The target is the ribosomal protein S18 acetylase RimI from Fontibacillus.

Target sequence, numbered sequentially from its first residue: MDNYLDQISCEAGLFQIRQANSNDFDLIRSLLIEAASWMGTLSFQQWKPEQFTVEEVQSYFNSRDIYILCSNHEAVGMCTIQDDDPGYWGHLNEPGYSYLHRLTLRTSYRGKNLSKEIIYWAARRSKEQNRKGLRLDTAAQNDKLNSLYQKLGFEPKGKGQKGDRHYVLYEMNSKLYNQL

Starting binder, a nanobody numbered in the same sequential way: QVQLQESGGGTVQPGGSLKLSCSAAPEFTLSTKTVGWFRQAPGQEREFVAGIRPGGDNTYYADSVKGRFTISRDNAMNAVYLQMNSVKAEDTAVYYCAAKDGGSFQTKEDYYQYWGQGTQVTVSS

Here is the predicted structure of the unmutated complex.
Amino acid sequence: MDNYLDQISCEAGLFQIRQANSNDFDLIRSLLIEAASWMGTLSFQQWKPEQFTVEEVQSYFNSRDIYILCSNHEAVGMCTIQDDDPGYWGHLNEPGYSYLHRLTLRTSYRGKNLSKEIIYWAARRSKEQNRKGLRLDTAAQNDKLNSLYQKLGFEPKGKGQKGDRHYVLYEMNSKLYNQL
Amino acid sequence: QVQLQESGGGTVQPGGSLKLSCSAAPEFTLSTKTVGWFRQAPGQEREFVAGIRPGGDNTYYADSVKGRFTISRDNAMNAVYLQMNSVKAEDTAVYYCAAKDGGSFQTKEDYYQYWGQGTQVTVSS
């Protein structure tokens, strides 16, 4: 029995959101591997299927809340929210924020502005949980995604580097977050 | 139905120590849950005390108990413990064990799905 937390109604359709538990392990791993395989058909590949080992996915269950987006009782996407992110945020890491990661949709649901709806849902969920705000990051060179986050109301808070990867750290504008 | 069971409550002098236990039936695996301790003093709202994430020993504490209380997990015993040291009169309360799905830390009781009945701790001279 799926205990849905919320629903999203938009031009792409009607969707429900539920929280994953340990019985969803294979489903979560399959969503991530599918997304990584799809990225391999593009001009750039942020994720590779082999990175989503059993150990990697188990670490998500151990430290994150995992949410599944559903349509007609079928999983169509997911995201994770965690309460700290020292790996990316370093000295800017602050307890009490939500950090959004692993947002992905199955192929037939991409390109329909659904990611925007999930991001705003995550902000509302975070506010209900008394989190101080919603944070995320992206590669500094990804002009489209950096522009999208700023249009969605995120403000740059810093930059970071992991090896050769440069990234921008984002936090949702506090007035927008508090209005949700 | 799942029942968490607290034990180890009682009376302790100020400055003393007490260890609380939270256990569950074998079919309910605590190692896959975030477990939290909450407490409620008479006339007050239930408040978060300490939490431990799934799998290991990643912990978090309310400021009022940090440095004095230690939460720990024994997966072989399917149990979680709260070691209360340097107790104060303000620690007098009913202590509840609670569990939730997901590994993200949460202090709001509404996000915990499974609860025990509570155990009384009284700090008195």

Every structure and every change in binding reported here is the output of a computational model; none of it was measured.

The first variant combined K108Q + D110A, both in the nanobody's CDR3, and it was superior to the starting design by the score. The K108 side chain had hydrogen-bonded to the backbone of the target's E128 and packed on Q129 and N130, where a helix runs into a loop. Q108 instead hydrogen-bonded to the backbone of Q129 and to N130. Position 110 had no steady target contact before or after. Elsewhere, the binder's T32 came to pack on the target's S22, and Y111 gained a hydrogen bond to the backbone of E128, while Q106 lost its packing on Q129. A neutral, polar glutamine plausibly suits this polar stretch, but the two swaps were not separated. Both were carried forward.

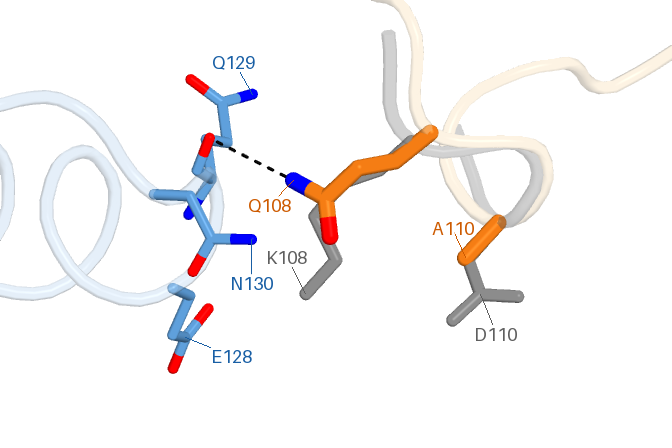
Close-up of K108Q + D110A, with the old side chains in gray, the new ones in orange and the target's E128, Q129 and N130 in blue. These views use one predicted model apiece and draw its polar contacts as dashes; only those that persist from model to model count as bonds in the text.

The next variant added D101L + Q106L, again in CDR3, and was predicted to boost binding over the running best. At position 101 the backbone hydrogen bond to the target's strand residue Q19 stayed, and the leucine side chain also packed on Q19 and the loop residue N21. Position 106 did little either way: Q106 had only grazed Q129 and R131, and L106 only grazed D83. The gain had a cost, since the binder's R53 lost its salt bridge with D83 and S104 exchanged its hydrogen bond to D65 for one to the backbone of D83. The added packing of L101 may account for the improvement, though the pairing leaves that open. Both leucines were kept.

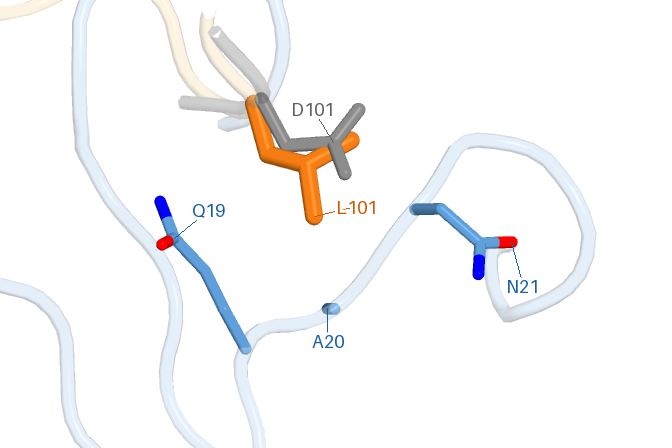
Close-up of D101L, with the target's Q19, A20 and N21 drawn.

K33Y + L106E followed, one swap in CDR1 and one in CDR3. This variant too was superior by the score. Neither K33 nor Y33 made a steady contact with the target. At position 106, however, a leucine that had only grazed D83 gave way to a glutamate that hydrogen-bonded to the helix residue Q129. The R53 salt bridge with D83 returned, as did the S104 hydrogen bond to D65, now joined by one to R131. A polar side chain can pair with Q129 where leucine cannot, which may be part of the gain; the share owed to K33Y is unknown. Y33 and E106 joined the running best.

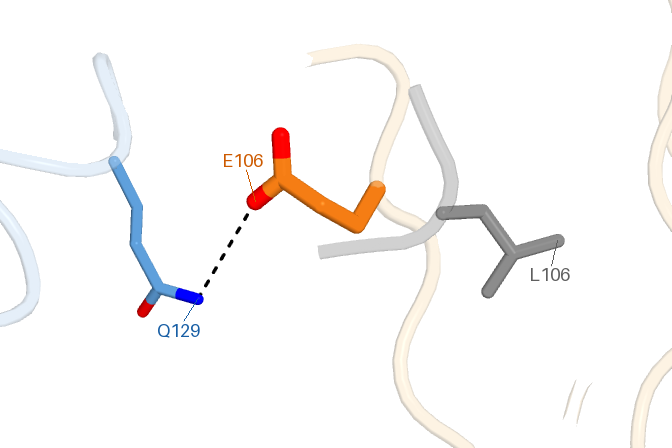
Close-up of L106E, with the old binder laid onto the new pose and the target's Q129 drawn.

With R53S + G103S, the variant changed CDR2 and CDR3 together and was far inferior to the running best. R53 had formed a salt bridge with the target's D83, whereas S53 scarcely reached it. G103 had shared a backbone-to-backbone hydrogen bond with R64 and a backbone bond to D65. S103 made more contacts, bonding to D65 and R131 through both backbone and side chain and packing on D83, but the whole pose shifted. T32 came away from S22, and L101 lost its contacts with Q19. The loss of the positive charge facing D83 probably contributed, and the new serine bonds did not make up for it. The running best was unchanged.

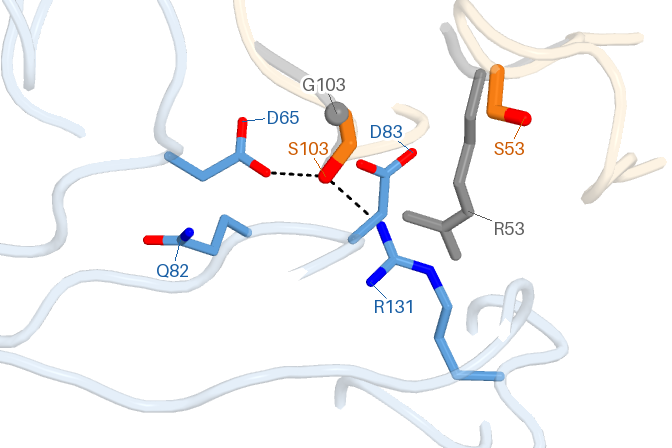
Close-up of G103S + R53S, with the old binder laid onto the new pose and the target's D65, Q82, D83 and R131 drawn.

R53F + G102S tested an aromatic residue at position 53 alongside a small polar one at 102. Binding was predicted to diminish sharply. The model could not place this variant reliably, so its new contacts cannot be read. What is known is what stood there before: R53 in its salt bridge with D83, and G102 lightly touching the target's Q19, R64 and D65. Phenylalanine has no charge to offer D83, a likely handicap, but the effect of G102S cannot be told apart from it. Neither swap was kept.

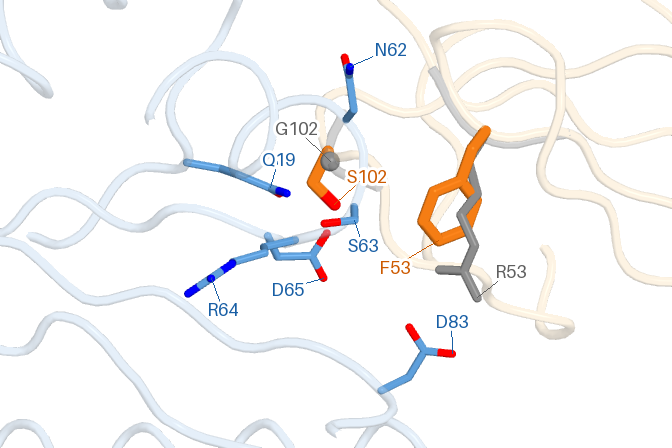
Close-up of G102S + R53F, with the variant laid onto the earlier design's pose and the target's Q19, N62, S63, R64, D65 and D83 drawn.

P54Y + Y111V altered two packing residues, one in CDR2 and one in CDR3. The variant was far inferior by the score. In the running best, P54 rested on the target's helix residue N62, and Y111 lay against R125 and Q129 on another helix. No dependable pose came out for the pair of swaps, so whether Y54 found a partner is unknown. Valine is smaller than tyrosine and lacks its ring, so it probably covers less of R125 and Q129. The earlier proline and tyrosine stayed in place.

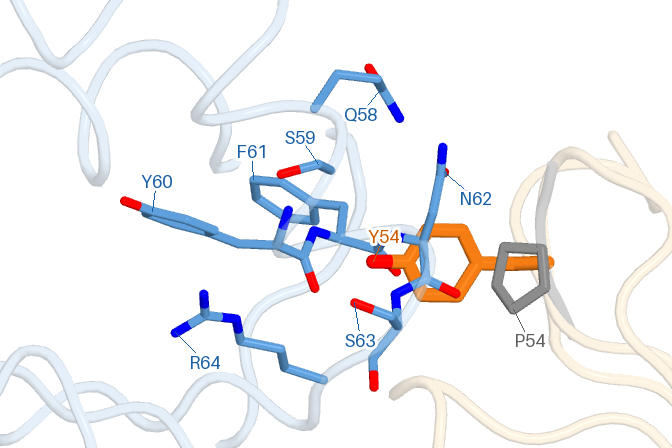
Close-up of P54Y, with the variant laid onto the earlier design's pose and the target's Q58, S59, Y60, F61, N62, S63 and R64 drawn.

R53T + G102L put a small, neutral side chain at 53 and a bulky one at 102. This, too, was predicted to weaken binding by a wide margin, and the model again settled on no trustworthy pose. Threonine carries no charge, so it could not replace the salt bridge that R53 made with D83. Leucine is much larger than the glycine that had sat lightly against Q19, R64 and D65, and it may have crowded that spot. Which swap did more harm cannot be told. The running best kept R53 and G102.

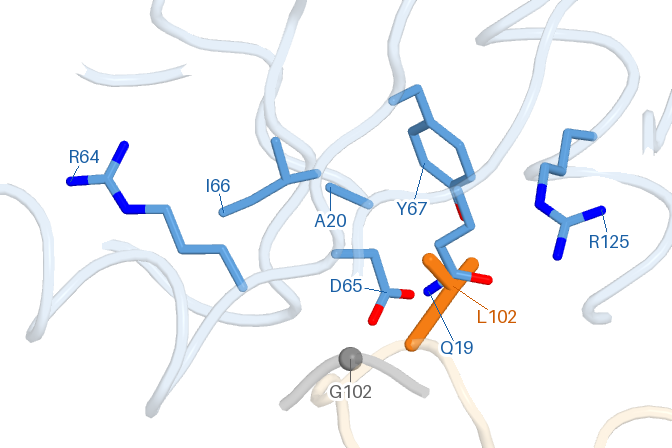
Close-up of G102L, with the variant laid onto the earlier design's pose and the target's Q19, A20, R64, D65, I66, Y67 and R125 drawn.

In R53I + E106H, a greasy side chain replaced the CDR2 arginine and a histidine replaced the CDR3 glutamate. By the score the variant fell far below the running best. Before the change, R53 was paired with D83 and E106 was hydrogen-bonded to Q129. Neither interaction can be traced afterwards, because the predicted placement was not reliable. Isoleucine cannot form a salt bridge, which offers a reasonable partial explanation; what histidine did at 106 remains unresolved. Both swaps were dropped.

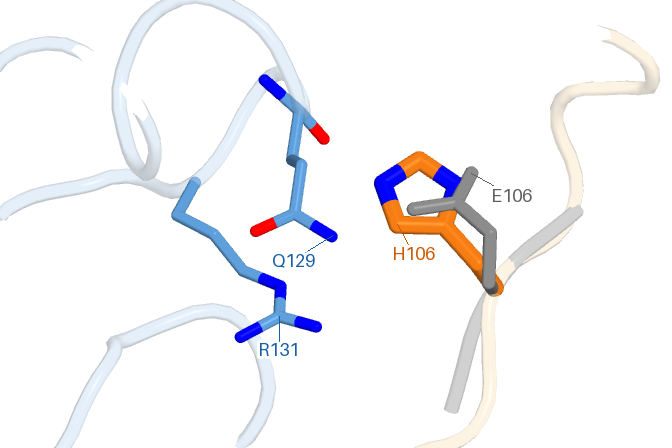
Close-up of E106H, with the variant laid onto the earlier design's pose and the target's Q129 and R131 drawn.

L101Q + G103Y changed two nearby CDR3 positions, and the result was a large predicted loss of binding. L101 had packed on the target's Q19 and N21 while its backbone hydrogen-bonded to Q19. G103 had held R64 and D65 through its own backbone. The model was not confident of where the altered loop sat. Tyrosine is far bulkier than glycine, so it may not fit where the backbone had come close to the target, while glutamine gives up leucine's greasy surface. The separate contributions are unknown, and L101 and G103 were retained.

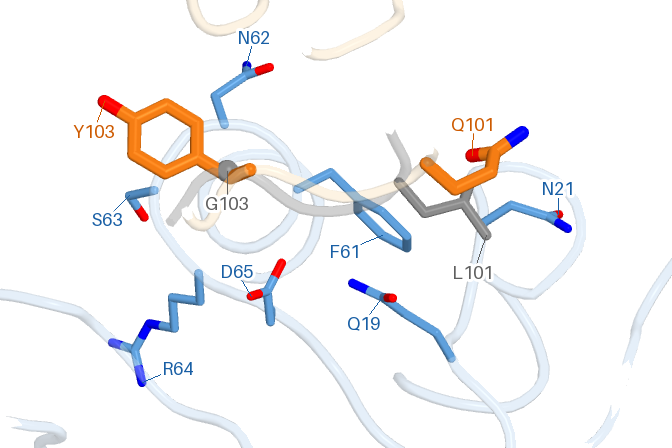
Close-up of G103Y + L101Q, with the target's Q19, N21, F61, N62, S63, R64 and D65 drawn.

P54Y + F105Y brought in two tyrosines, one in CDR2 and one in CDR3, and was far inferior to the running best. The contacts, though, looked largely intact. Y54 packed on the target's F61 as well as N62, and Y105 kept the backbone hydrogen bonds to D83 and R131 and the packing on D83 that F105 had made. G103 gained a backbone-to-backbone bond with F61, while S104 lost its hydrogen bond to R131. That single loss seems too small to account for so large a drop, so the contacts leave the result mostly unexplained. P54 and F105 remained.

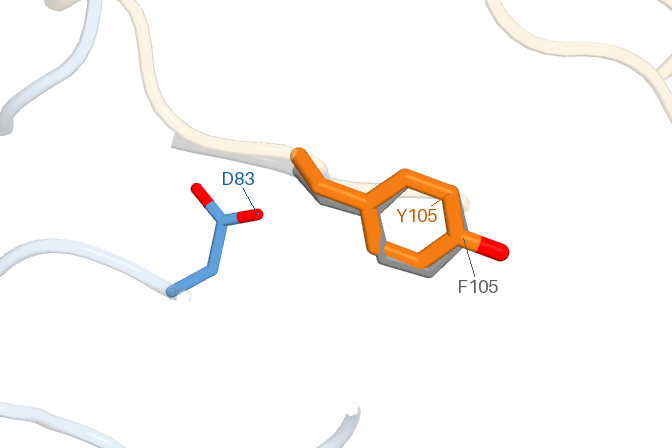
Close-up of F105Y, with the target's D83 drawn.

For G103F + F105L, which moved aromatic bulk from one CDR3 position to another, the predicted fall in binding was again large. The running best used G103 for backbone bonds to R64 and D65, and F105 for backbone bonds to D83 and R131 plus packing on D83. No secure pose was found for the variant. As with the tyrosine tried at 103, a large ring in place of glycine may have been hard to accommodate, but the simultaneous loss of F105's ring clouds the reading. The running best went forward unaltered.

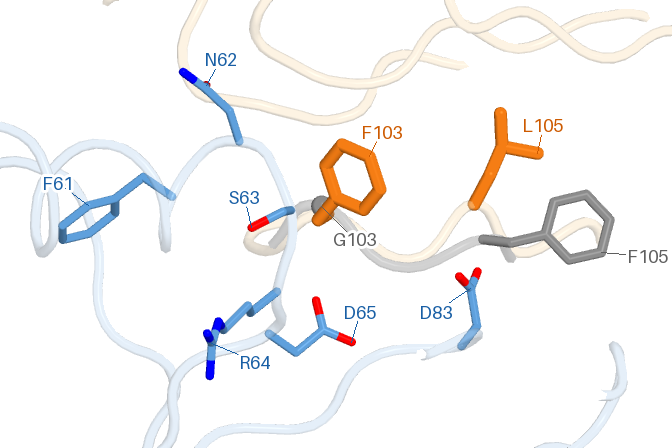
Close-up of G103F + F105L, with the target's F61, N62, S63, R64, D65 and D83 drawn.

T32N + Y111D paired a CDR1 swap with one in CDR3. It was inferior by the score, though not by the largest of margins. N32 kept the packing on the target's S22 and added a hydrogen bond to it. D111, by contrast, only skimmed Q129, where Y111 had packed on both R125 and Q129. E106 turned from its hydrogen bond with Q129 to a salt bridge with R131, which also left it near the like-charged D65. The lost tyrosine packing is the likelier cause, since position 32 gained rather than lost contact. T32 and Y111 were kept.

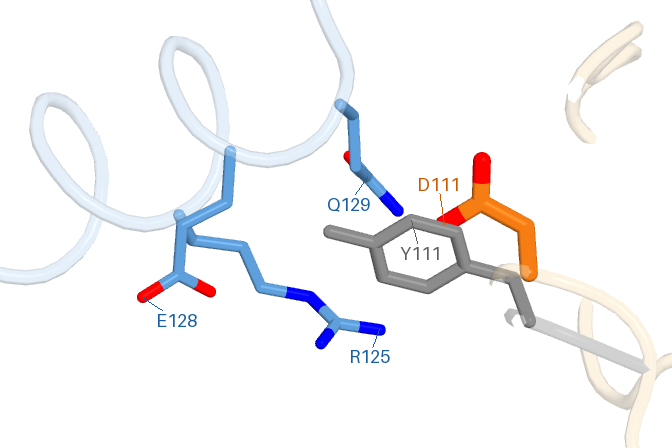
Close-up of Y111D, with the target's R125, E128 and Q129 drawn.

G56N + A110D touched two positions, in CDR2 and CDR3, that made no steady contact with the target. Binding was nonetheless predicted to diminish plainly. N56 and D110 made no steady contact either, and the recorded interface was otherwise the same, so the contacts do not explain the drop. The second swap restored the aspartate of the starting design, which fits with A110 being the better choice there, but G56N came with it and the two cannot be separated. G56 and A110 stayed.

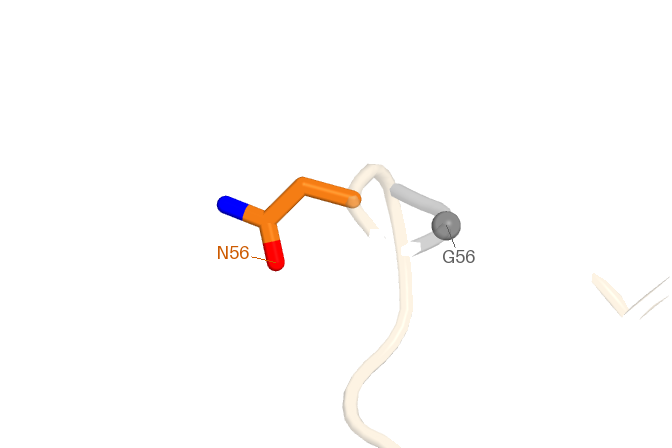
Close-up of G56N, where no target residue is close enough to be drawn.

F105E + Y111L removed two aromatic rings from CDR3, and the variant was far inferior by the score. F105 had packed on D83 and used its backbone to hydrogen-bond with D83 and R131; Y111 had covered R125 and Q129. The model gave no firm position for either replacement. A glutamate beside the target's D83 would set two negative charges against each other, a probable source of trouble. Leucine in place of Y111 may have added to it. The running best retained both aromatics.

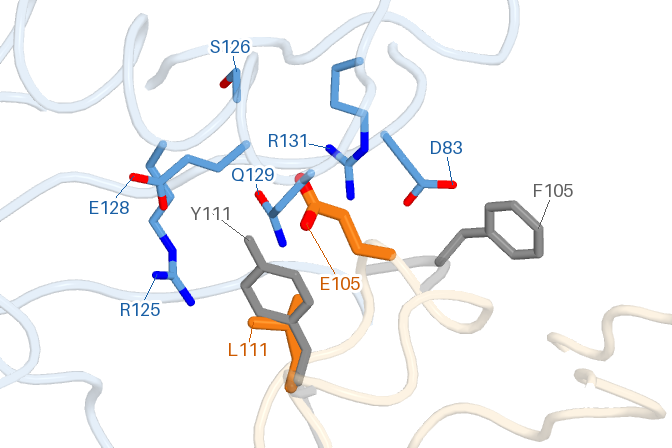
Close-up of F105E + Y111L, with the variant laid onto the earlier design's pose and the target's D83, R125, S126, E128, Q129 and R131 drawn.

With P54L + G103N, the variant was predicted to bind far less well than the running best. P54 had packed on N62, and G103 had formed its backbone bonds to R64 and D65. Neither set of contacts could be followed into the variant, whose pose was uncertain. Asparagine is smaller than the aromatics tried at 103, yet any side chain there is bulk that glycine lacks, which may again have been a problem. The part played by leucine at 54 is unclear. Neither swap was adopted.

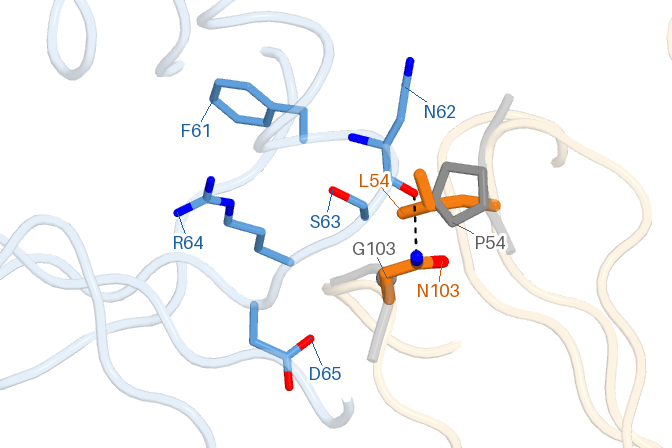
Close-up of G103N + P54L, with the target's F61, N62, S63, R64 and D65 drawn.

E106N + Q108M worked on the two CDR3 residues that reach the target's Q129, and the outcome was a steep decline by the score. The E106 side chain had hydrogen-bonded to Q129, and that of Q108 to the backbone of the same residue while also packing on it. The variant's pose was too uncertain to show what replaced them. Methionine cannot hydrogen-bond as glutamine does, so that link was probably lost. Asparagine is still polar but shorter than glutamate, and its effect was not isolated. E106 and Q108 were kept.

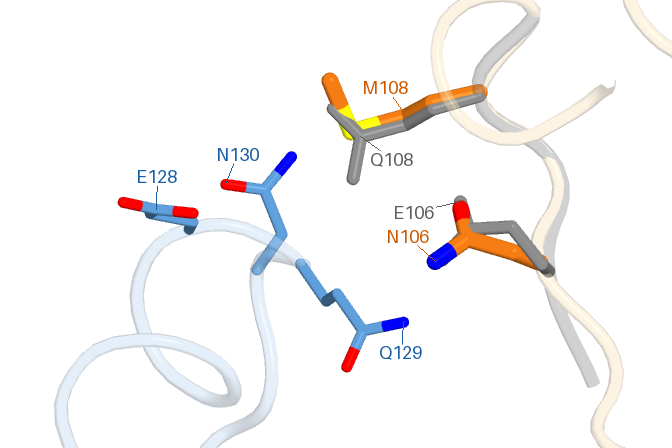
Close-up of Q108M + E106N, with the variant laid onto the earlier design's pose and the target's E128, Q129 and N130 drawn.

P54F + F105D swapped an aromatic into CDR2 and an acid into CDR3. This variant was also far inferior, and its placement was not reliable. In the running best, P54 packed on N62, and F105 packed on D83 while its backbone bonded to D83 and R131. Aspartate, like the glutamate tried at 105, would bring a negative charge towards D83, and repulsion is a fair inference. Whether phenylalanine at 54 did harm of its own cannot be judged. P54 and F105 held their places.

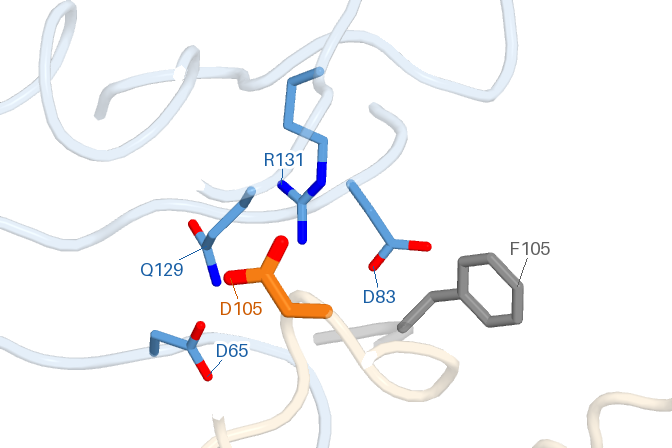
Close-up of F105D, with the variant laid onto the earlier design's pose and the target's D65, D83, Q129 and R131 drawn.

G103K + F105L introduced a long, positively charged side chain at 103 and removed the ring at 105. Binding was predicted to drop sharply. Lysine might have been expected to welcome the nearby D65 and D83, but no confident pose emerged to show any such pairing. G103's backbone bonds to R64 and D65, and F105's packing on D83, were the contacts put at risk. The size of lysine may have outweighed its favorable charge, though F105L is an equally open suspect. The running best was left as it stood.

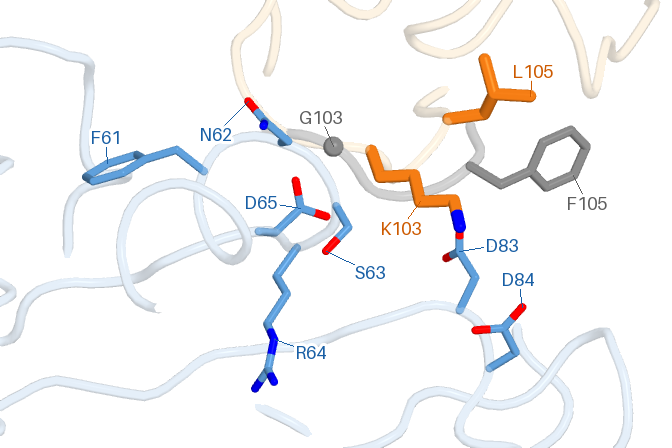
Close-up of G103K + F105L, with the target's F61, N62, S63, R64, D65, D83 and D84 drawn.

The overall best was therefore the variant that added K33Y + L106E, which also carried K108Q, D110A and D101L. It was far superior to the starting design by the score, and its interface was predicted with confidence.

Final binder sequence: QVQLQESGGGTVQPGGSLKLSCSAAPEFTLSTYTVGWFRQAPGQEREFVAGIRPGGDNTYYADSVKGRFTISRDNAMNAVYLQMNSVKAEDTAVYYCAAKLGGSFETQEAYYQYWGQGTQVTVSS

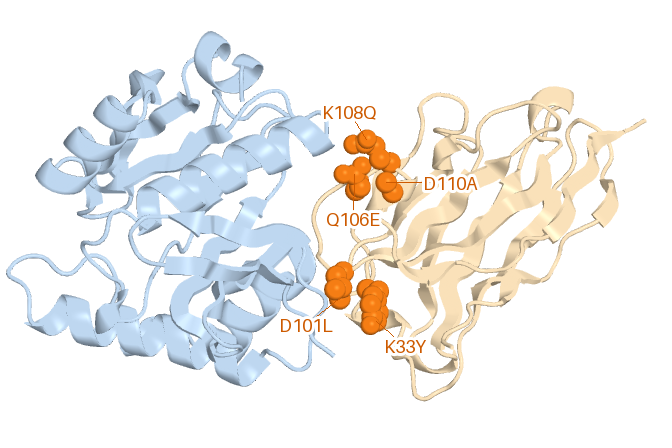
The whole final complex, with the target in pale blue, the binder in pale orange and the side chains that differ from the start shown as orange spheres.

Taken together, the predictions favor a binder that meets this target mainly through CDR3, with support from CDR2 and a small contact from CDR1. Because swaps were always made in pairs, each lesson about a single position is provisional.

Position 53 appears to want a positive charge facing the target's D83. Serine, phenylalanine, threonine and isoleucine all came with large losses, although one improved variant did lack the salt bridge for a time. Position 103 seems to want glycine, whose backbone bonds to R64 and D65: serine, asparagine, lysine, tyrosine and phenylalanine all accompanied steep declines. The neighboring G102 is also best left alone, as neither serine nor leucine was tolerated in the pairs tested.

At position 101, leucine's packing on Q19 and N21 was favored over aspartate and glutamine. Position 105 calls for phenylalanine; acids there risk repulsion from D83, and leucine and even tyrosine appeared only in variants that did much worse. Position 111 favors tyrosine against R125 and Q129, over valine, leucine or aspartate. Around Q129, the predictions favor hydrogen-bonding side chains, glutamate at 106 and glutamine at 108, although being polar was not enough by itself, since histidine and asparagine at 106 came with large losses.

Proline at 54 outlasted tyrosine, leucine and phenylalanine, even when tyrosine made more contact. That is a useful caution: extra contacts did not guarantee a better score, and swaps at positions that never touch the target, such as 56 and 110, could still coincide with a worse one. The binder's K100, paired with D65, and S104, bonded to D65 and R131, were never changed; they belong to the predicted interface, but how much it depends on them was not tested.